The target was the Xre/MbcA/ParS-like toxin-binding domain-containing antitoxin protein from Flavobacterium, possibly just one domain of it: MKKAVKKHEVQDDAINMASEPMAIYLPASFIKNNVLDNIAQNSKELFTKVIAITGLTIKILSENIFEITPKTFIKYKNNETKIPSRIAELAIELSTLYELGNVVFGNSNVFNQWLEKENPFFNNNKPVQYLNTSTGIHLIYEELKRIEFGATA

The starting design was a 63-residue minibinder: PDLWEVRFELGALKLILSIVEENLKKGYGDKKELESMIEELKKAIEQVEKEEKEVEKEEKAKQ

Structure prediction before any mutation:
């Protein structure tokens, strides 16, 4: 009895779940450690895709989204070092979000303009500020869903 | 899952497949392991595409 309860039983439960946005997770059965490991060691294609699809500057991508230096970002883009799994996952999620955003807005330039506008669904912050986490990307994904179908309350 | 969750999952899988395929082409990683990953990813994509059709049909029927 007694003893520290570890893992998930120590966490807040109902309140956190009610207040947390639904996180977007890559499918576990298809994102095995070996797939992520290959991408983490060979990240050039992923980072080339990130630059191309977002249209964001290396400064914004590195400093504001991935929270790394531009020098480190260039190393990742050039396959010069293994990247952390968190960075690989965020890069995949970011690129996937932009594919959906491009469908909704037509292209990344228009999507980026929307991301730069203060938005009541983001506490009057700019949605672009939320691209640095999976939770934030999920919030933007939910808003894209609402915009596309127009009728979510 | 709703249609948007399925579409996001499908987009992520297709992106991952394209990256692994390019790594295979350029020789980044073990060839047999990459070929196995590609086969698994293609099967996963086929399953999710089937799920997408089923979810879309169900949402249409509720209208």
């Amino acid at each position: 009895m007694k003893k520290a309860v570890k893992k998930h039983e120590v966490q807040d439960d109902a309140i956190n779940m009610a207040s947390e946005p639904m996180a977007i997770y890559l499918p576990a059965s298809f994102i095995k450690n070996n797939v992520l490991d290959n991408i983490a060691q060979n990240s050039k294609e992923l980072f080339t895709k990130v630059i191309a699809i977002t249209g964001l500057t290396i400064k914004i991508l590195s400093e504001n989204i991935f929270e790394i230096t531009p020098k480190t970002f260039i190393k990742y883009k050039n396959n010069e070092t293994k990247i952390p799994s968190r960075i690989a996952e965020l890069a995949i999620e970011l690129s996937t979000l932009y594919e959906l955003g491009n469908v909704v807005f037509g292209n990344s330039n228009v999507f980026n303009q929307w991301l730069e506008k203060e938005n009541p669904f983001f506490n009057n912050n700019k949605p672009v500020q939320y691209l640095n986490t999976s939770t934030g990307i999920h919030l933007i994904y939910e808003e894209l869903k609402r915009i596309e179908f127009g009728a979510t309350a | 899952p709703d249609l948007w969750e399925v579409r996001f999952e499908l987009g992520a899988l297709k992106l991952i497949l394209s990256i692994v395929e390019e790594n295979l082409k350029k020789g980044y990683g073990d060839k047999k392991e990459l070929e196995s990953m590609i086969e698994e990813l293609k099967k996963a994509i086929e399953q999710v595409e089937k799920e997408e059709k089923e979810v879309e049909k169900e949402e249409k029927a509720k209208q």

The site was largely helical. The binder's first helix lay along a hydrophobic stretch running from target Tyr141 and Leu100 past Thr96 and Ile92 to Ile39 and Leu46. The following loop and second helix met target Asn42, Asn38, Val35 and Phe30. All structures and binding changes described here are computational predictions, not experimental observations.

## Round 1: Leu41Phe

Leu41, in the binder's second helix, had no steady target contact. The Leu41Phe variant was predicted to bind about as strongly as the current lead, the starting design, and was not kept. The ring packed on target Phe30 and Val35, while binder Ile16 traded target Ile31 for Phe30. The contacts may have been rearranged more than strengthened.

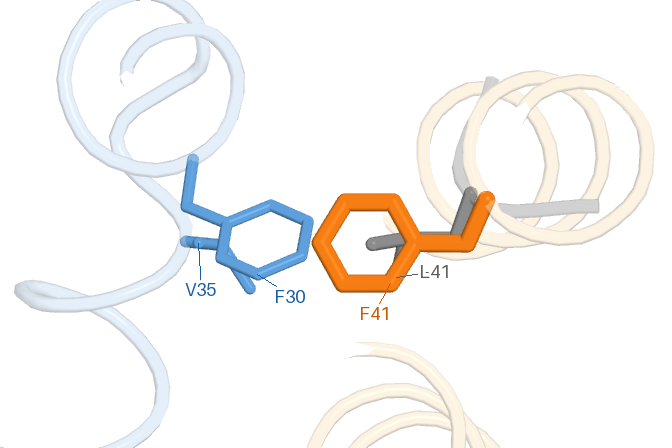
Leu41Phe beside target Phe30 and Val35, with the old side chain gray, the new one orange and target residues blue. Throughout, dashed lines are the polar contacts of just the one model drawn; the text goes by what most predictions agree on, which may be fewer bonds.

## Round 2: Ile19Trp

Ile19, in the binder's first helix, packed on target Ile39 and Leu46. Ile19Trp was flagged as probably a looser binder than the current lead and was dropped. Tryptophan additionally reached target Lys49 and Ile92, but binder Trp4 and Glu5 lost their backbone hydrogen bonds to target Tyr141. The extra bulk may have shifted the helix, with a cost at its other end.

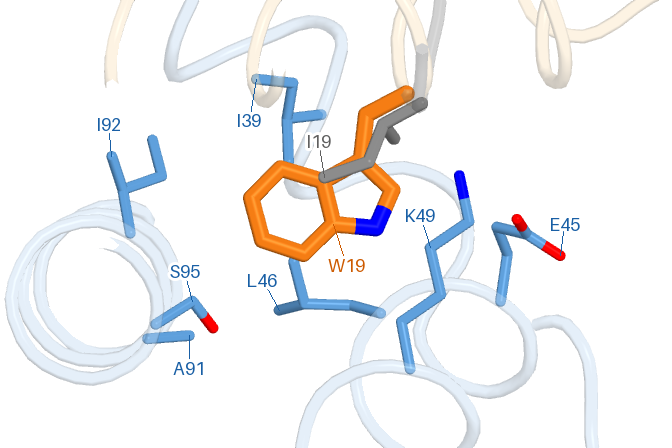
Ile19Trp among target Ile39, Leu46, Lys49 and Ile92.

## Round 3: Ala12Leu

Ala12, in the first helix, only grazed target Leu26, Ile92 and Thr96. Predicted affinity declined with Ala12Leu, so the lead stood. Leucine packed on those residues and on target Tyr25. More contact evidently did not mean a better fit, perhaps because the space was too tight for a branched side chain.

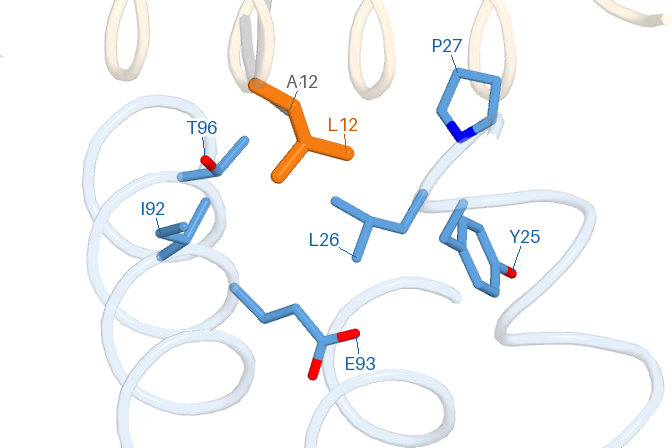
Ala12Leu beside target Tyr25, Leu26, Ile92 and Thr96.

## Round 4: Tyr28Asn

Tyr28, in the binder's loop, packed on target Asn42 and made a backbone hydrogen bond to target Asn38. As modeled, Tyr28Asn left binding essentially unaffected, and it was not adopted. Asparagine still touched Asn42 but lost the hydrogen bond, suggesting that neither that bond nor the ring contributed much.

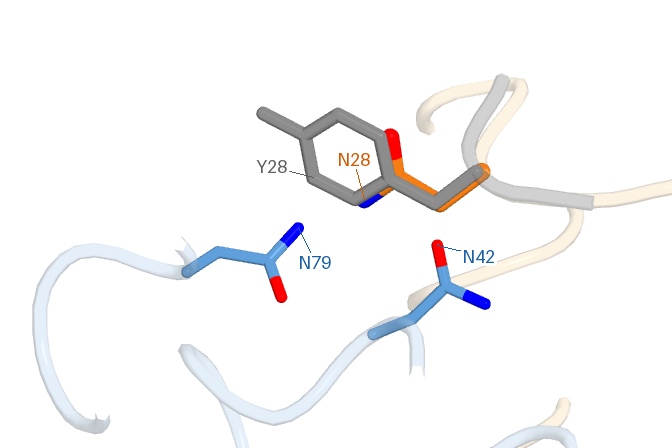
Tyr28Asn near target Asn42 and Asn79.

## Round 5: Phe8Val + Leu34His

Phe8, in the first helix, packed on target Thr96, Leu100 and Tyr141, and Leu34, in the second, on target Asn38. Relative to the current lead, computed binding deteriorated, and the pair was dropped. The binder took a different pose, with Val8 against target Glu93 and Thr96 and His34 making no steady contact. Losing the ring plausibly removed an anchor, although either substitution could have been responsible.

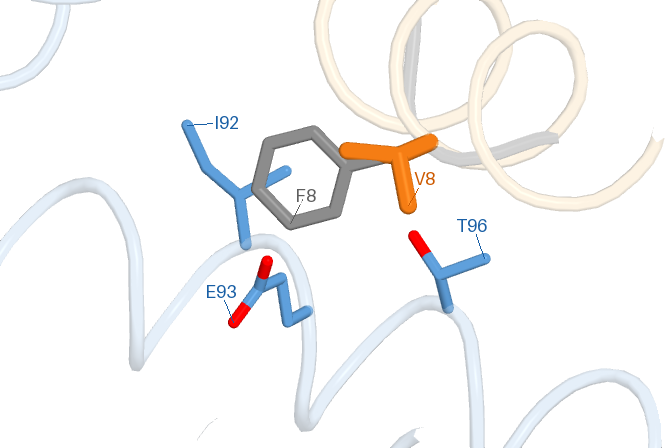
Phe8Val near target Ile92, Glu93 and Thr96, with the old binder laid onto the new pose.

## Round 6: Gly11Ala + Leu15Tyr

In the first helix, Gly11 brushed target Thr96 and Glu99, while Leu15 packed on target Lys49 and Ile92. This variant was predicted to bind less strongly than the current lead and was set aside. Ala11 only skimmed Thr96. Tyr15 kept leucine's partners and added hydrogen bonds to target Ser95 and the Leu46 backbone. These contacts did not explain the decline, which could not be assigned to either substitution.

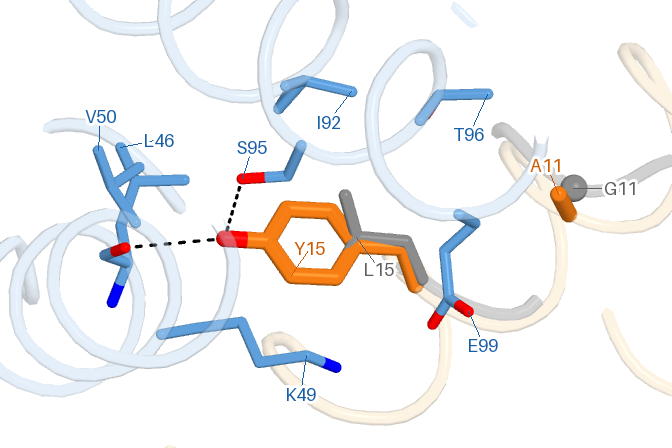
Gly11Ala + Leu15Tyr with target Leu46, Lys49, Ile92, Ser95 and Thr96.

## Round 7: Ile19Thr

Ile19 rested against target Ile39 and Leu46. The prediction flagged Ile19Thr as probably looser than the current lead, and isoleucine stayed. Threonine held on to Ile39 but lost Leu46. Together with the tryptophan result, this suggested that the patch preferred a medium-sized hydrophobic side chain to either a bulky or a small polar one.

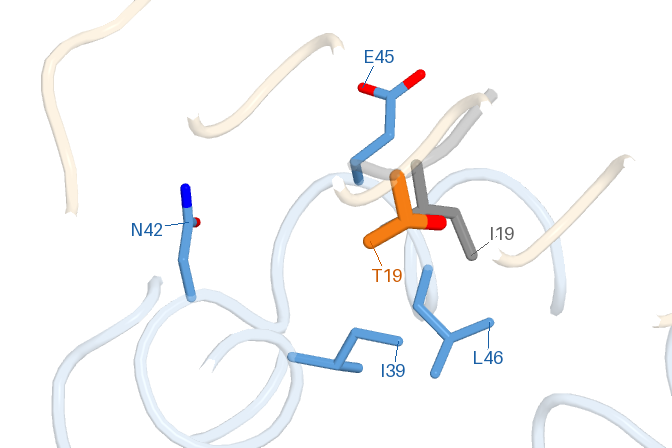
Ile19Thr beside target Ile39 and Leu46.

## Round 8: Gln47Leu

Gln47, in the second helix, made no lasting contact with the target. Predicted affinity for Gln47Leu showed no real departure from the current lead, which was retained. Leucine found no partner either, so its added hydrophobicity presumably had nothing to act on.

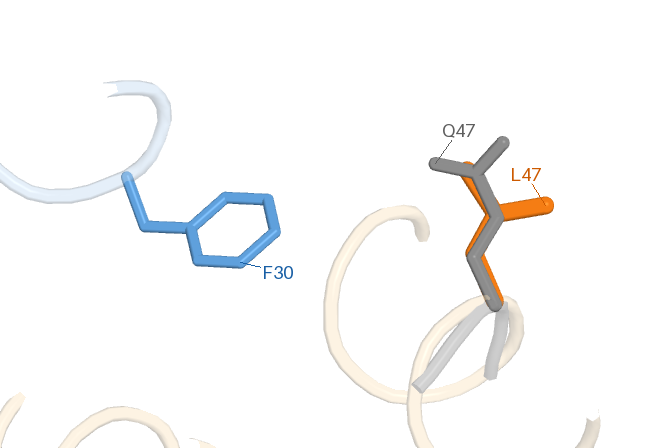
Gln47Leu with target Phe30.

## Round 9: Ala12Gly

Ala12 sat lightly against target Leu26, Ile92 and Thr96. In the model, Ala12Gly appeared to impair binding, and it was discarded. Glycine only grazed Thr96, and binder Ile16 lost target Ile31. Since leucine had also fared worse, alanine's methyl group seemed to suit the available space. Glycine also tends to destabilize helices.

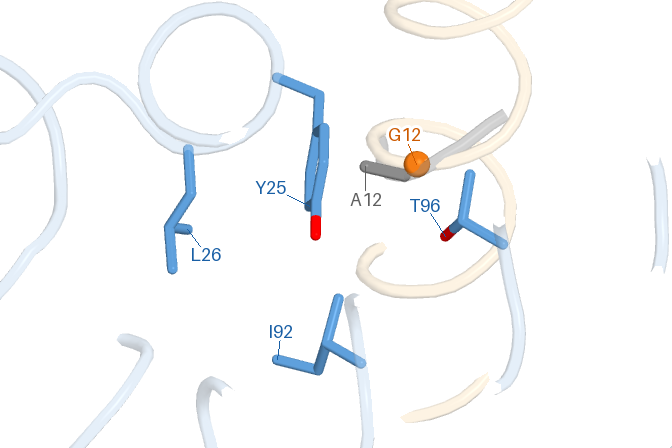
Ala12Gly near target Tyr25, Leu26, Ile92 and Thr96.

## Round 10: Asn23Tyr + Ala44Ile

Asn23, in the first helix, hydrogen-bonded to target Asn38 and the Asn42 backbone. Ala44, in the second, packed on target Phe30. Computed binding deteriorated sharply, and neither substitution was kept. Tyr23 retained the Asn42 bond and packed on target Glu45 but lost Asn38, while Ile44 merely brushed target Ser29. Binder Ile19 also lost target Ile39. Either larger side chain might have disturbed the fit.

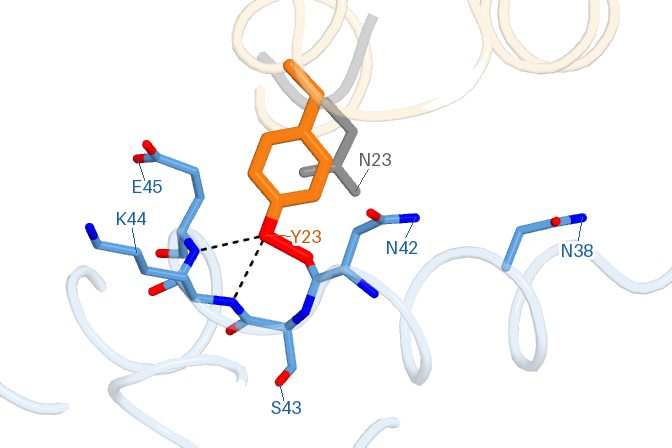
The Asn23Tyr substitution beside target Asn38, Asn42 and Glu45.

## Round 11: Ile19Lys + Tyr28Ala

Ile19 contacted target Ile39 and Leu46, and Tyr28 contacted target Asn38 and Asn42. The variant was predicted to bind far less strongly than the current lead and was dropped. No reliable binding arrangement emerged, so there were no new contacts to interpret. Placing a charge against a hydrophobic patch was a plausible cause, given that position 28 had tolerated asparagine, but the pairing left this unproven.

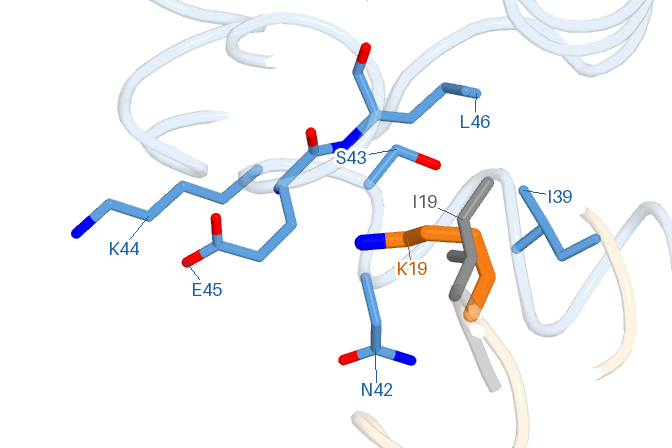
The Ile19Lys substitution with target Ile39, Glu45 and Leu46.

## Round 12: Phe8Trp

Phe8 lay against target Thr96, Leu100 and Tyr141. Phe8Trp was flagged as probably a tighter binder and became the current lead. Tryptophan kept those partners, added target Ile24, Glu93 and Leu97, and hydrogen-bonded to the Ile24 backbone. The larger ring system likely filled this mostly hydrophobic pocket more completely, and its NH offered a donor that phenylalanine lacks.

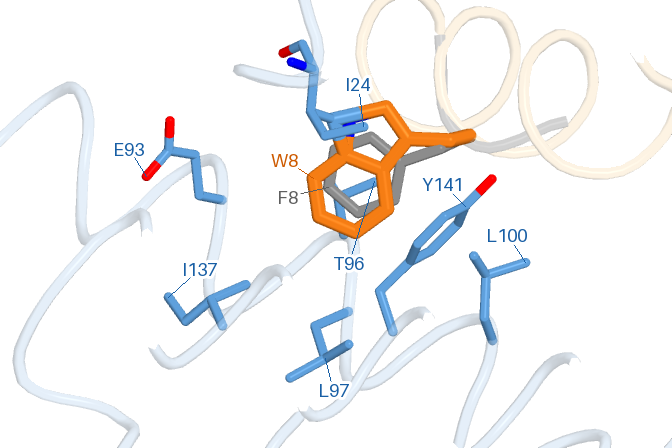
Phe8Trp among target Ile24, Glu93, Thr96, Leu97, Leu100 and Tyr141.

## Round 13: Glu5Asp + Leu34Ala

Glu5, early in the first helix, made a backbone hydrogen bond to target Tyr141, and Leu34 packed on target Asn38. Predicted affinity fell below that of the current lead, and the pair was dropped. Asp5 gained a salt bridge to target Lys145 but sat near the like-charged target Glu142, while Ala34 scarcely reached Asn38. Binder Trp4 and Arg7 also lost polar links to target Glu148. Those losses may have outweighed the gain, though the substitutions could not be judged separately.

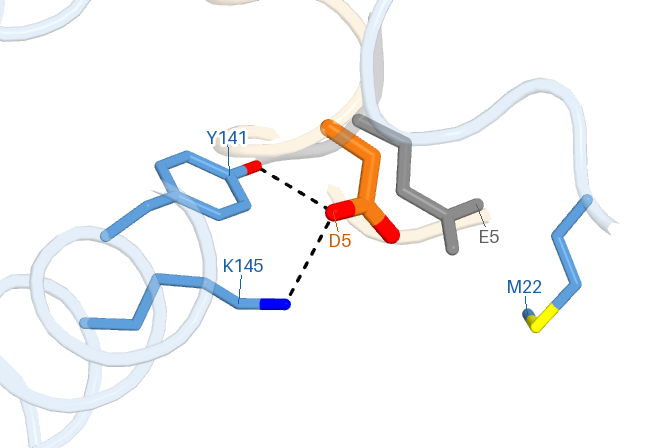
The Glu5Asp substitution near target Tyr141 and Lys145.

## Round 14: Trp8Leu

Trp8 filled the pocket between target Ile24, Thr96, Leu97, Leu100 and Tyr141. As modeled, Trp8Leu severely impaired binding, so tryptophan stayed. Leucine packed only on Tyr141, and binder Trp4 lost target Val104, Leu144 and its hydrogen bond to Tyr141. Hydrophobicity alone seemed insufficient here, and the large ring may also have helped seat Trp4.

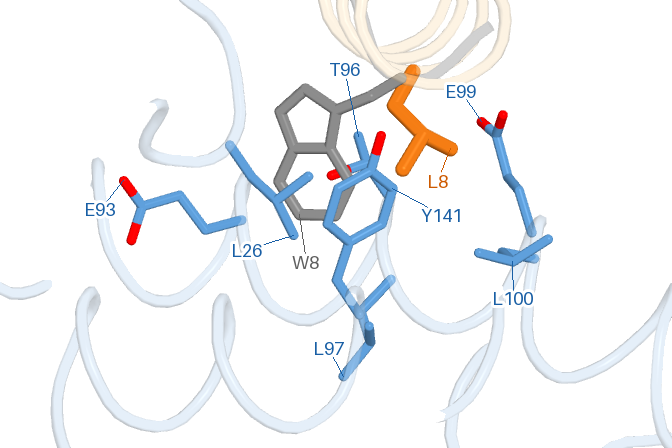
Trp8Leu with target Thr96, Leu97, Leu100 and Tyr141.

## Round 15: Gly11Leu

In the current lead, Gly11 made only glancing contact with target Thr96. With Gly11Leu, computed binding remained about the same, and the substitution was not adopted. Leucine packed on target Glu99 and Leu100, but binder Trp8 lost target Ile24. The position apparently had room for a side chain, with gains and losses perhaps cancelling.

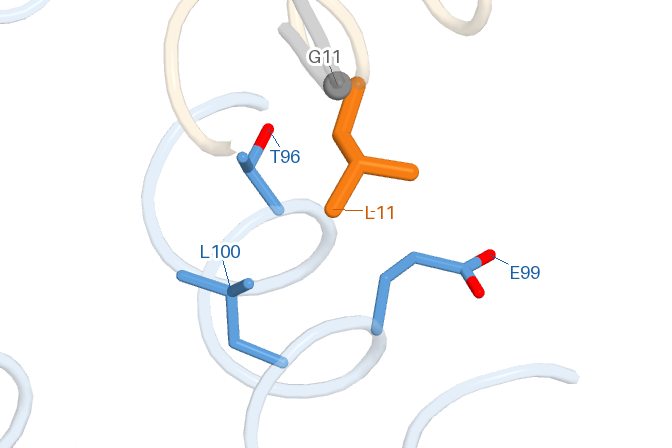
Gly11Leu beside target Thr96, Glu99 and Leu100.

## Round 16: Gly11Thr + Met37Asn

Gly11 skimmed target Thr96, while Met37, in the second helix, packed on target Asn34, Val35 and Asn38. The variant was predicted to bind more strongly and became the current lead, carrying Trp8 with it. Thr11 packed on target Thr96 and Glu99, and Asn37 kept only Val35. Threonine may have filled a small gap, or asparagine may have suited its partly polar surroundings. Neither was tried alone, so the credit belonged to the pair.

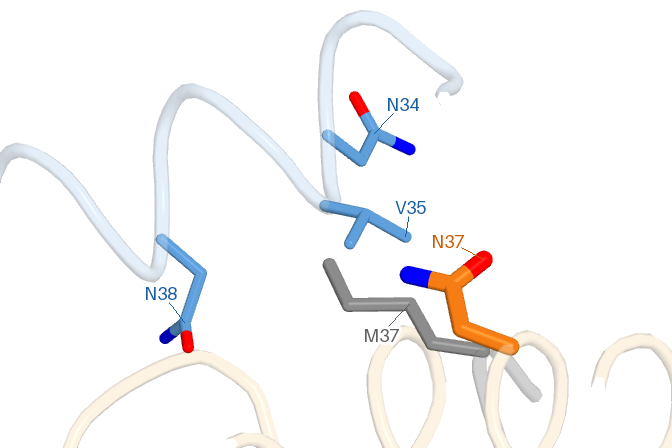
The Met37Asn substitution beside target Asn34, Val35 and Asn38.

## Round 17: Asn23Met

Asn23 hydrogen-bonded to target Asn38 and the Asn42 backbone. The prediction marked Asn23Met as probably indistinguishable from the current lead, and it was not kept. Methionine gave up those bonds and packed on target Ile39, Asn42 and Glu45. Packing by a flexible side chain apparently compensated for the lost polar contacts.

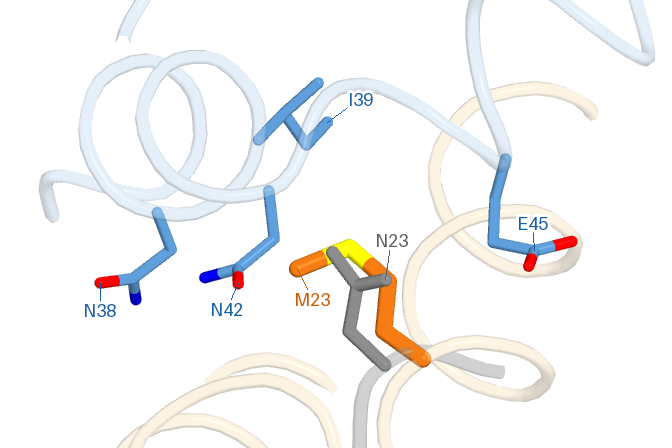
Asn23Met among target Asn38, Ile39, Asn42 and Glu45.

## Round 18: Ala44Asn

By this stage, Ala44 had no steady target contact. Predicted affinity dropped steeply with Ala44Asn, and alanine stayed. The binder adopted a different pose, in which asparagine just brushed target Pro27. Direct contacts did not explain so large an effect. As with the earlier variant containing Ile44, a bigger side chain may have disturbed the seating of the second helix.

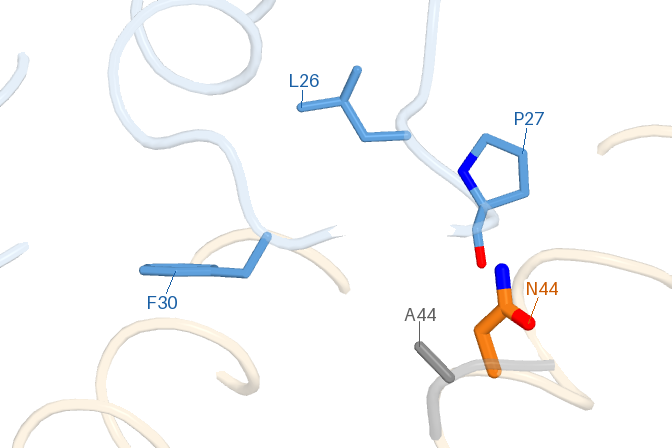
Ala44Asn near target Leu26, Pro27 and Phe30.

## Round 19: Trp8Val

Trp8 packed on target Ile24, Glu93, Thr96, Leu97, Leu100 and Tyr141. Relative to the current lead, computed binding deteriorated with Trp8Val, and it was dropped. The pose changed, leaving valine against Thr96 alone. Valine and leucine had both fallen short, supporting a preference for a large aromatic ring, although size did not explain why leucine cost more.

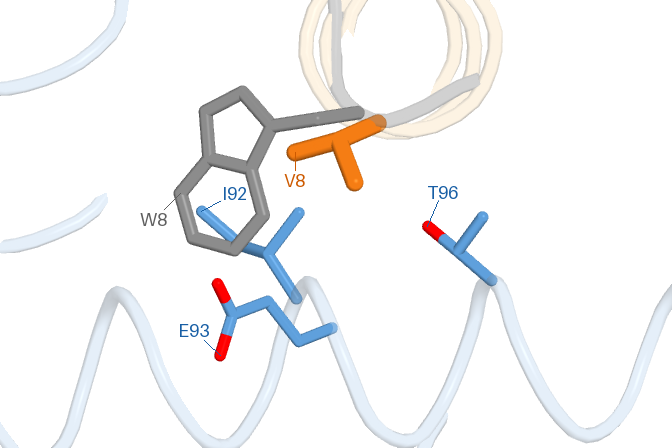
Trp8Val near target Ile92, Glu93 and Thr96, with the old binder laid onto the new pose.

## The resulting design

The best design overall came from round 16 and carried Phe8Trp + Gly11Thr + Met37Asn: PDLWEVRWELTALKLILSIVEENLKKGYGDKKELESNIEELKKAIEQVEKEEKEVEKEEKAKQ

It was predicted to bind far better than the starting design, with a confidently modeled interface.

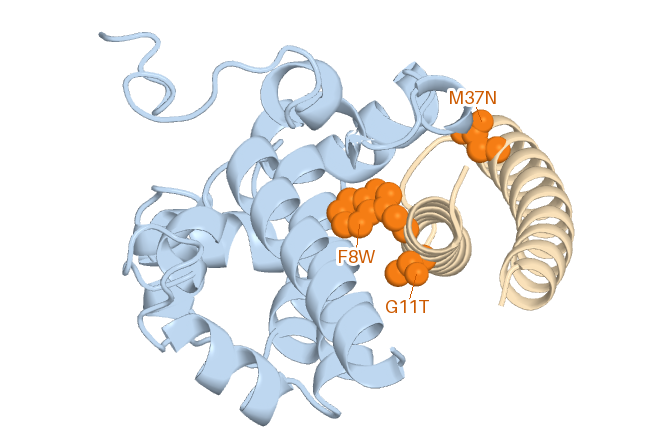
The whole final complex, with the target pale blue, the binder pale orange and side chains that differ from the start as orange spheres.

## What this target wants from a binder

The predictions favored an interface carried mainly by the binder's first helix. Position 8 did best with tryptophan, filling the pocket around target Ile24, Leu97, Leu100 and Tyr141. Binder Trp4, never varied, packed nearby on target Val104, Tyr141 and Leu144, flanked by salt bridges from binder Asp2 to target Lys145 and binder Arg7 to target Glu148.

Further along, the predictions favored alanine at binder position 12 and a medium-sized hydrophobic residue, isoleucine, at 19 against target Ile39 and Leu46. Binder Leu15 and Ile16 covered target Ile92. Thr11 and Asn37 were favored as a pair, and position 44 was best left as alanine. Binder positions 23, 28, 41 and 47 each tolerated a substitution without benefit.

The predictions argued against smaller aliphatic residues at 8, enlarging or removing the side chain at 12, bulky or polar residues at 19, and asparagine at 44. Extra contacts alone were a poor guide, since several variants gained them with no rise in predicted affinity.